User: The target is an archaeal 16S rRNA aminocarboxypropyltransferase: MKKQIDKDYHLHIFHAKQCDPKKCTGKKMARFELARIFDKVQKIPRGSILLDPMAKQALSPADKHEQNITVLDCSWETVEEVFPHLMRLHLQHRALPYLVATNPVNFGRPFKLTSVEAFAAALYILGNKKQAEKILSKFNWGHVFLDMNKEPLEDYSKAKDSNEIIKIQSEYM

The starting design is a 71-residue minibinder: QSEAIKKYEELMELIEELMKKTTDEDVYYPLTDVFEFLASEFEKLSKKGDDDRAMRMLKAVPKFLRIFLND

Co-folded model of the target and the binder:
Amino acid sequence: MKKQIDKDYHLHIFHAKQCDPKKCTGKKMARFELARIFDKVQKIPRGSILLDPMAKQALSPADKHEQNITVLDCSWETVEEVFPHLMRLHLQHRALPYLVATNPVNFGRPFKLTSVEAFAAALYILGNKKQAEKILSKFNWGHVFLDMNKEPLEDYSKAKDSNEIIKIQSEYM
Amino acid sequence: QSEAIKKYEELMELIEELMKKTTDEDVYYPLTDVFEFLASEFEKLSKKGDDDRAMRMLKAVPKFLRIFLND
């Protein structure tokens, strides 16, 4: 029996510099008040989940009680520059498991999710499927992400912890 | 699988035709990404006998293509 999360997660975007409007989903999310966007690392909520592709721990339903989720919407070079500051914020670093991007820039590429896809995946795994659908609804291609990744997202959302997420993802890779 | 194979072949032919018609590299290379993704994933899903995922993928890709090509 699935337990539905009634309360929306708080979505935060660390955004560095300008982005190509076709590639940057974070600014659109902020315009629709779906996420908070900022260019100062200090504005990231203390203890937030940070979606970090370099993290050793995968995001899992065990993380469901942290209401803040942060993404880094910037280049790899910028991530390296700010990484020491990020470590001082005591964030909960989590990698998203294997999922396939369906945004126009990286269609078909594993792990190459744009910001709205990363948030939607996180929300789905943490049990708030309604919020995942809501944020994706602002993008005409957004429903393709859930259609393409339905089975892995459902399996990930039922996992107990990071270790189970890692086992599940190997079945899809 | 018979229905899935037919849809797969039709979709791959469509993508190849679209790649031939475009002179825009910003359209061509994403189409090659779609083509390579479909070839790899359909083979994987067919070997697993996962018809539901295969059909879902084959229905999702045309939706993406219509959106991508109109933007």
């Amino acid at each position: 029996m699935k337990k539905q999360i009634d309360k929306d997660y708080h979505l935060h975007i660390f955004h560095a510099k300008q982005c190509d409007p076709k590639k940057c989903t974070g600014k659109k999310m902020a315009r629709f008040e779906l996420a908070r966007i900022f260019d100062k690392v200090q504005k990231i909520p203390r203890g937030s989940i940070l979606l970090d592709p370099m993290a050793k721990q995968a995001l899992s339903p065990a993380d469901k009680h942290e209401q803040n989720i942060t993404v880094l919407d910037c280049s790899w070079e910028t991530v390296e520059e700010v990484f020491p500051h990020l470590m001082r914020l005591h964030l909960q670093h989590r990698a998203l498991p294997y999922l396939v991007a369906t945004n126009p820039v990286n269609f078909g590429r594993p792990f190459k999710l744009t910001s709205v896809e990363a948030f939607a995946a996180a929300l789905y795994i943490l049990g708030n499927k309604k919020q995942a659908e809501k944020i994706l609804s602002k993008f005409n291609w957004g429903h393709v992400f859930l259609d393409m990744n339905k089975e892995p997202l459902e399996d990930y959302s039922k996992a107990k912890d990071s270790n189970e997420i890692i086992k599940i993802q190997s079945e899809y890779m | 699988q018979s229905e899935a194979i037919k849809k797969y072949e039709e979709l791959m032919e469509l993508i190849e035709e679209l790649m031939k018609k475009t002179t825009d590299e910003d359209v061509y290379y994403p189409l090659t990404d779609v083509f390579e993704f479909l070839a790899s994933e359909f083979e994987k899903l067919s070997k697993k006998g996962d018809d539901d995922r295969a059909m879902r993928m084959l229905k999702a890709v045309p939706k993406f293509l219509r959106i991508f090509l109109n933007d």

Where do they meet?

Model: Binder helices 2 and 3 cover a hydrophobic patch formed by target Val100, Pro104, Phe107, Val144 and Met148, bordered by acidic Asp147 and Glu151. All the structures and outcomes here are model predictions, untested by experiment.

User: The first step is R56A with F64R. Binder Arg56 lies against target Lys150 and forms a salt bridge with Glu151, while binder Phe64 touches target Pro104, Phe107 and Val144. Can this variant out-bind the start?

Model: No, it is predicted to fall far short, and the start remains the running best. The variant cannot be placed reliably, so its contacts are unknown. Putting a charge in the hydrophobic patch and removing a salt bridge could both hurt.

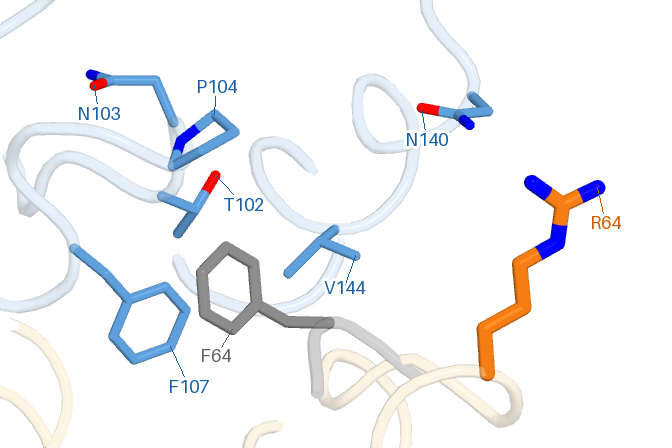
F64R overlaid on the earlier pose, with the old side chain gray, the new one orange and target residues, including Pro104, Phe107 and Val144, blue. In every panel, a dashed line is a polar contact in that particular model; a bond that most other predictions lack is treated as absent in the text.

User: Binder Val61 rests on target Phe107. What is the expected affinity change for V61Q?

Model: A large predicted decrease, again without a dependable binding arrangement. A longer, polar glutamine probably fits poorly against that ring.

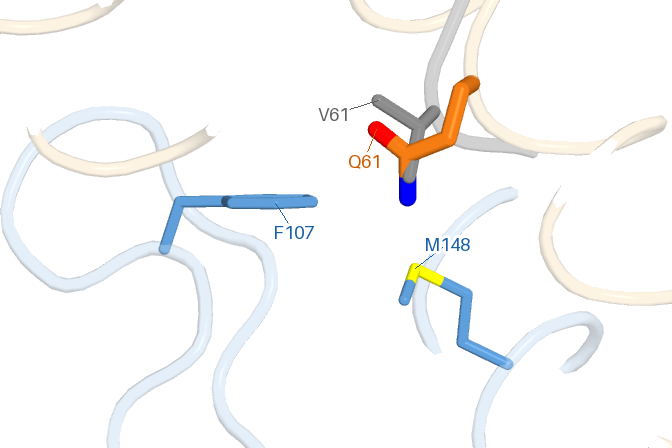
V61Q beside target Phe107 and Met148.

User: Binder Asp52 has no stable contact, and Lys63 pairs with target Asp147. Would D52K with K63E strengthen the grip?

Model: Yes, modelled binding strengthens, and this becomes the running best. Binder Glu63 lies against target His143 and hydrogen-bonds to it, Lys52 grazes target Glu151, and Phe68 now meets target Pro104. Either the new hydrogen bond or a more favorable charge near Glu151 might help.

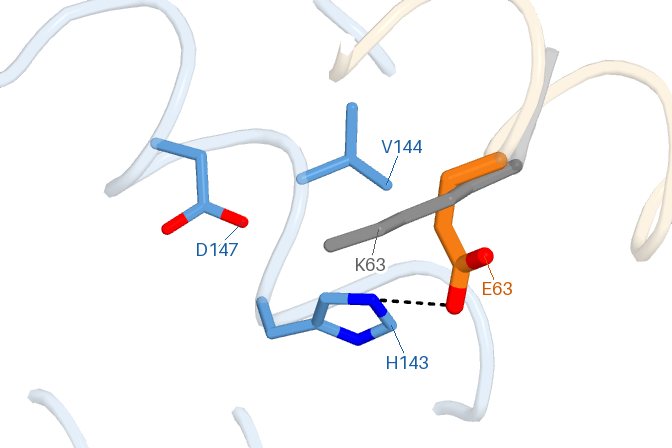
K63E beside target His143, Val144 and Asp147.

User: Binder Lys44 hydrogen-bonds to the backbone of target Tyr172 and touches Met173, while binder Glu63 holds target His143. Does K44N with E63N make the binder stick better?

Model: No, predicted binding worsens. Binder Asn44 has no lasting contact and Asn63 only brushes target His143, suggesting that asparagine is too short at one or both positions.

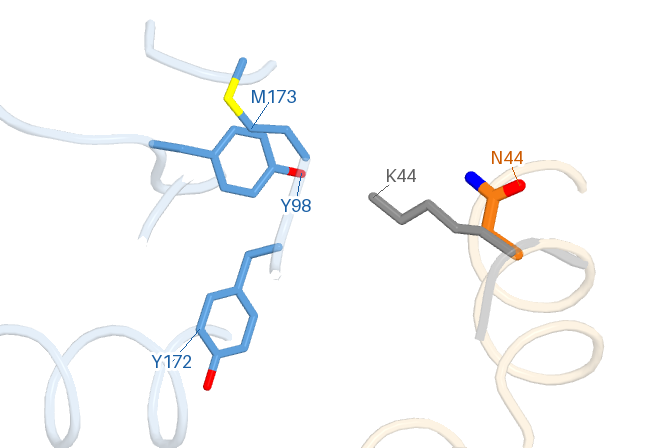
K44N near target Tyr98, Tyr172 and Met173.

User: Binder Arg56 lies along target Asp147 and Lys150 and pairs with Glu151. Can R56T out-bind the running best?

Model: Yes, by a wide predicted margin, so it is carried forward. Binder Thr56 touches target Met148 and hydrogen-bonds to Glu151. Binder Arg53 gains a hydrogen bond to the Met148 backbone and a salt bridge with Glu151, which binder Lys52 also settles against. The compact, neutral threonine may make room for its neighbors and ease repulsion from target Lys150.

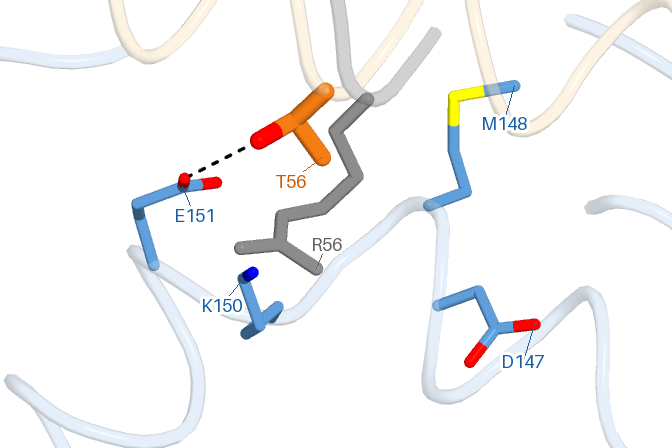
R56T beside target Asp147, Met148, Lys150 and Glu151.

User: Binder Ala60 touches target Asp147 and Met148, and binder Phe64 touches target Pro104 and Phe107. What affinity change is expected for A60G with F64Y?

Model: None to speak of in the prediction, so neither is kept. Binder Gly60 makes only faint contact, Tyr64 keeps target Phe107 but loses Pro104, and binder Val61 leaves Phe107. A new hydrogen bond from binder Lys44 to target Tyr98 may offset these losses.

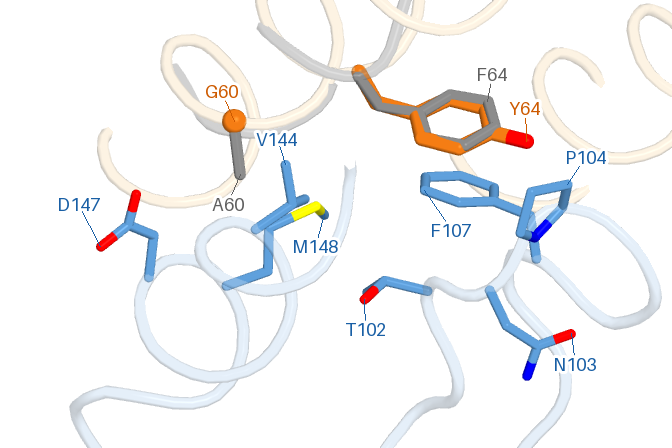
F64Y and A60G near target Pro104, Phe107, Asp147 and Met148.

User: Binder Glu41 skims target Tyr98, and Phe64 sits on target Pro104 and Phe107. Would E41D with F64M tighten the grip?

Model: No, the computed grip is much weaker. Binder Asp41 still skims Tyr98, and Met64 keeps the ring's partners while adding target Trp141 and Val144. However, binder Lys44 loses its backbone hydrogen bond and Ala60 leaves target Asp147. A flexible chain may replace a rigid ring poorly, though E41D could share the blame.

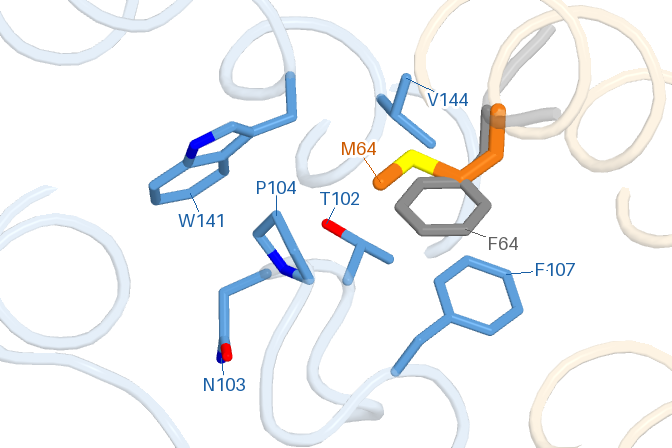
F64M among target Pro104, Phe107, Trp141 and Val144.

User: Does F64L alone, replacing that ring on target Pro104 and Phe107, make the binder stick better?

Model: No, predicted binding is far worse. Binder Leu64 meets target Thr102, Phe107 and Val144 but misses Pro104, and binder Lys52, Thr56 and Ala60 lose contacts too. Hydrophobicity alone seems insufficient, perhaps because the ring helps seat helix 3.

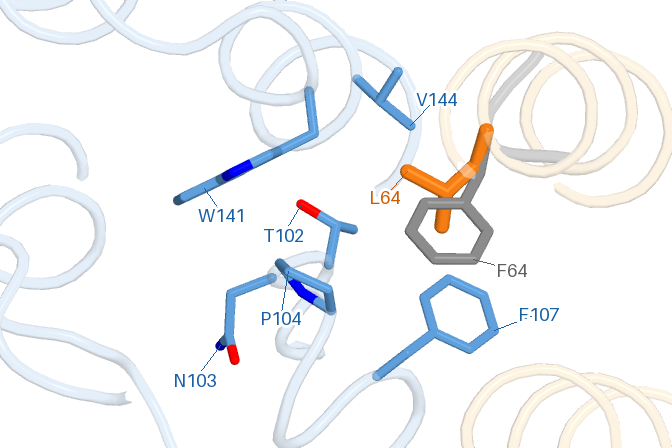
F64L among target Thr102, Pro104, Phe107 and Val144.

User: Binder Phe68 leans on target Pro104, and Asp71 hydrogen-bonds to target Asn140. Can F68Y with D71L beat the running best?

Model: No, it is predicted to fall short. Binder Tyr68 stays on Pro104, but Leu71 finds no steady partner. Binder Lys52 and Glu63 also stop packing against target Glu151 and His143, respectively. The lost hydrogen bond is a plausible cause, as is the added hydroxyl.

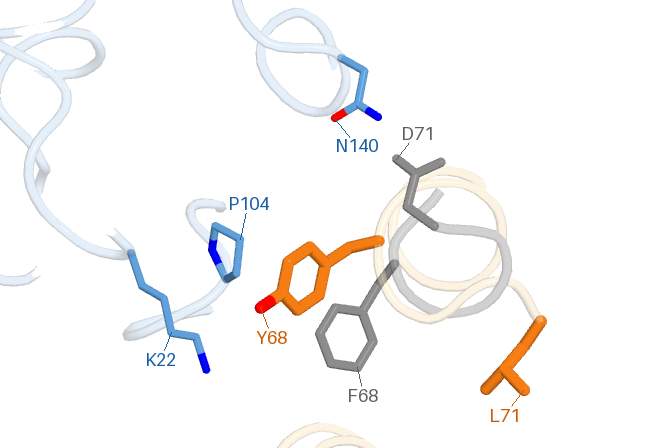
F68Y and D71L near target Lys22, Pro104 and Asn140.

User: Binder Ala60 nestles against target Asp147 and Met148. How is A60E expected to change affinity?

Model: Computed affinity drops sharply. Binder Glu60 touches the same residues but brings its negative charge close to Asp147. Binder Arg53 loses its backbone hydrogen bond, and Thr56 loses its contact with target Met148 and its hydrogen bond to target Glu151. Repulsion and crowding are the likely reasons.

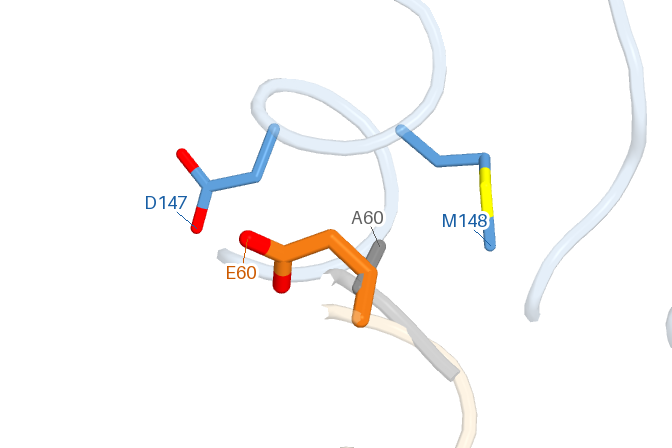
A60E beside target Asp147 and Met148.

User: Binder Asp33 now only brushes target Val105 and Phe107, while binder Met57 contacts target Met148. Would D33N with M57I strengthen binding?

Model: Yes, predicted binding is stronger, and both edits join the running best. Binder Asn33 hydrogen-bonds to the backbone of target Val105 and Ile57 keeps target Met148, though Lys52 slips off target Glu151. The amide may help because it can donate a hydrogen bond, but isoleucine's more constrained shape could also contribute.

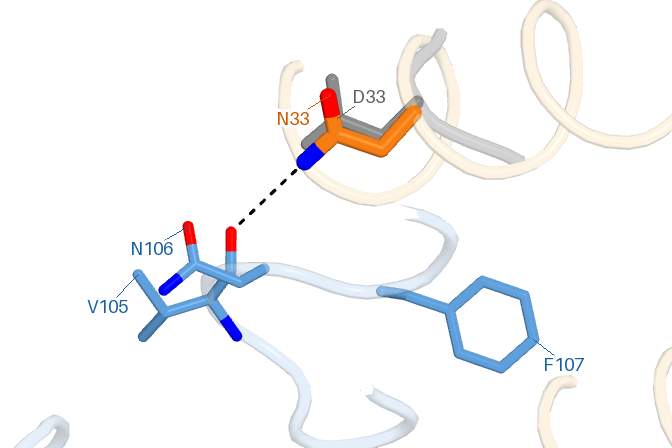
D33N beside target Val105, Asn106 and Phe107.

User: Binder Val61 touches target Phe107, and Ile67 touches target Asn140 and Trp141. Does V61T with I67V make it stick better?

Model: No, modelled binding stays roughly where it was, and the running best stands. Binder Thr61 only grazes target Phe107 and Met148, binder Val67 keeps the same partners, and Asn33 gains a hydrogen bond to target Arg109. Both edits preserve a branched shape, which may explain the tolerance.

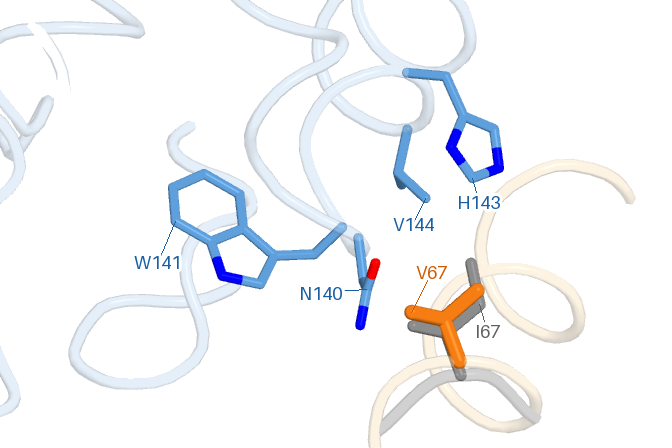
I67V beside target Asn140, Trp141, His143 and Val144.

User: Binder Phe37 spans target Val100, Phe107, Gly108 and Met148. Can F37K out-bind the running best?

Model: No, it falls far short in the prediction. Binder Lys37 keeps Val100 and Gly108 and hydrogen-bonds to target Tyr98, but loses Phe107 and Met148. That polar contact apparently cannot repay the lost hydrophobic packing.

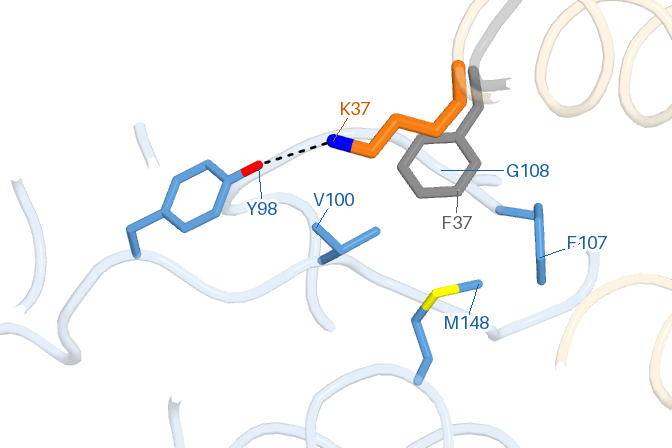
F37K among target Tyr98, Val100, Phe107 and Met148.

User: With binder Phe37 on that same patch and Phe68 on target Pro104, what affinity change is expected for F37Y with F68Y?

Model: A predicted decrease. Binder Tyr37 loses target Phe107 while retaining its other partners, and Tyr68 stays on Pro104. A hydroxyl may be awkward at either site, and neither edit is tried alone.

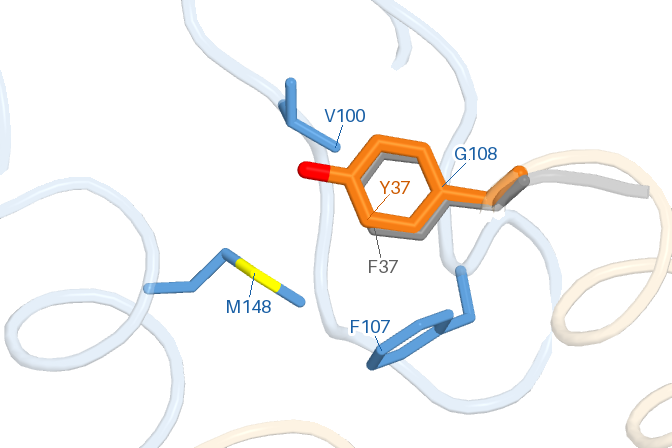
F37Y among target Val100, Phe107, Gly108 and Met148.

User: Binder Glu17, in helix 1, and Ser46, in helix 2, have no consistent target contact. Would E17Q with S46R strengthen the grip?

Model: No, computed binding is about the same, so neither is kept. Binder Asn33 picks up a hydrogen bond to target Arg109, but neither new side chain engages the target, which probably explains the tie.

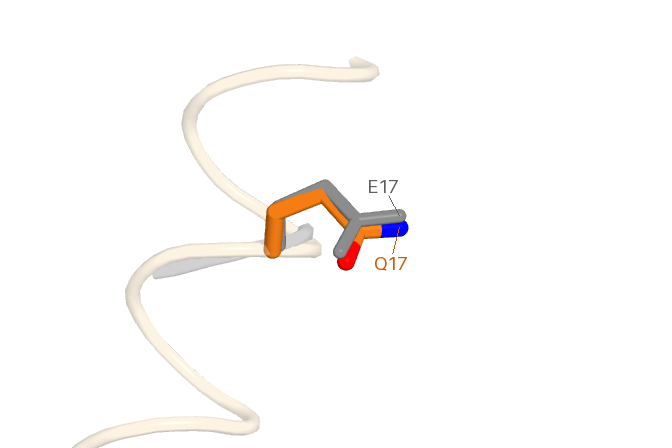
E17Q, with no target residue close enough to draw.

User: Which design is best overall?

Model: The one carrying D33N, D52K, R56T, M57I and K63E, which has a confidently modelled interface and is predicted to bind far better than the start: QSEAIKKYEELMELIEELMKKTTDEDVYYPLTNVFEFLASEFEKLSKKGDDKRAMTILKAVPEFLRIFLND

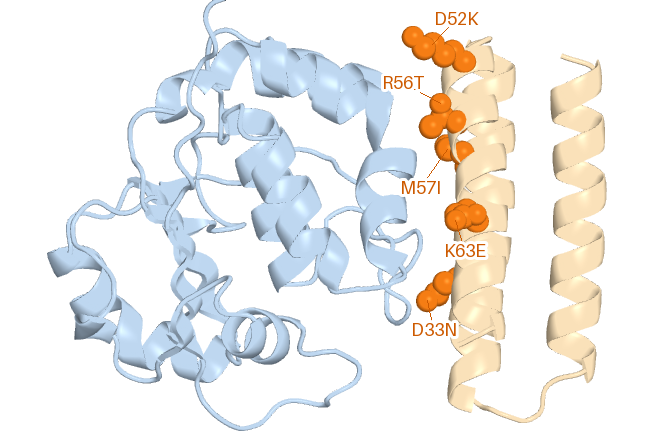
The final complex, with the target pale blue, the binder pale orange and side chains that differ from the start as orange spheres.

User: What does this target want from a binder?

Model: The predictions favor a hydrophobic center, with binder Phe37 and Phe64 supported by Val34, Ile57 and Val61 over target Phe107 and Met148. They favor compact residues at binder positions 56 and 60, facing the target helix that bears Asp147 and Glu151.

At the rim, they favor polar side chains with enough reach: binder Asn33 and Lys44 for the target backbone, Arg53 for target Glu151 and Glu63 for target His143. That evidence is softer, resting on contacts and paired edits.

They disfavor losing the ring at binder position 37 or 64, glutamate at 60 and glutamine at 61, although the smaller threonine appears tolerated at 61.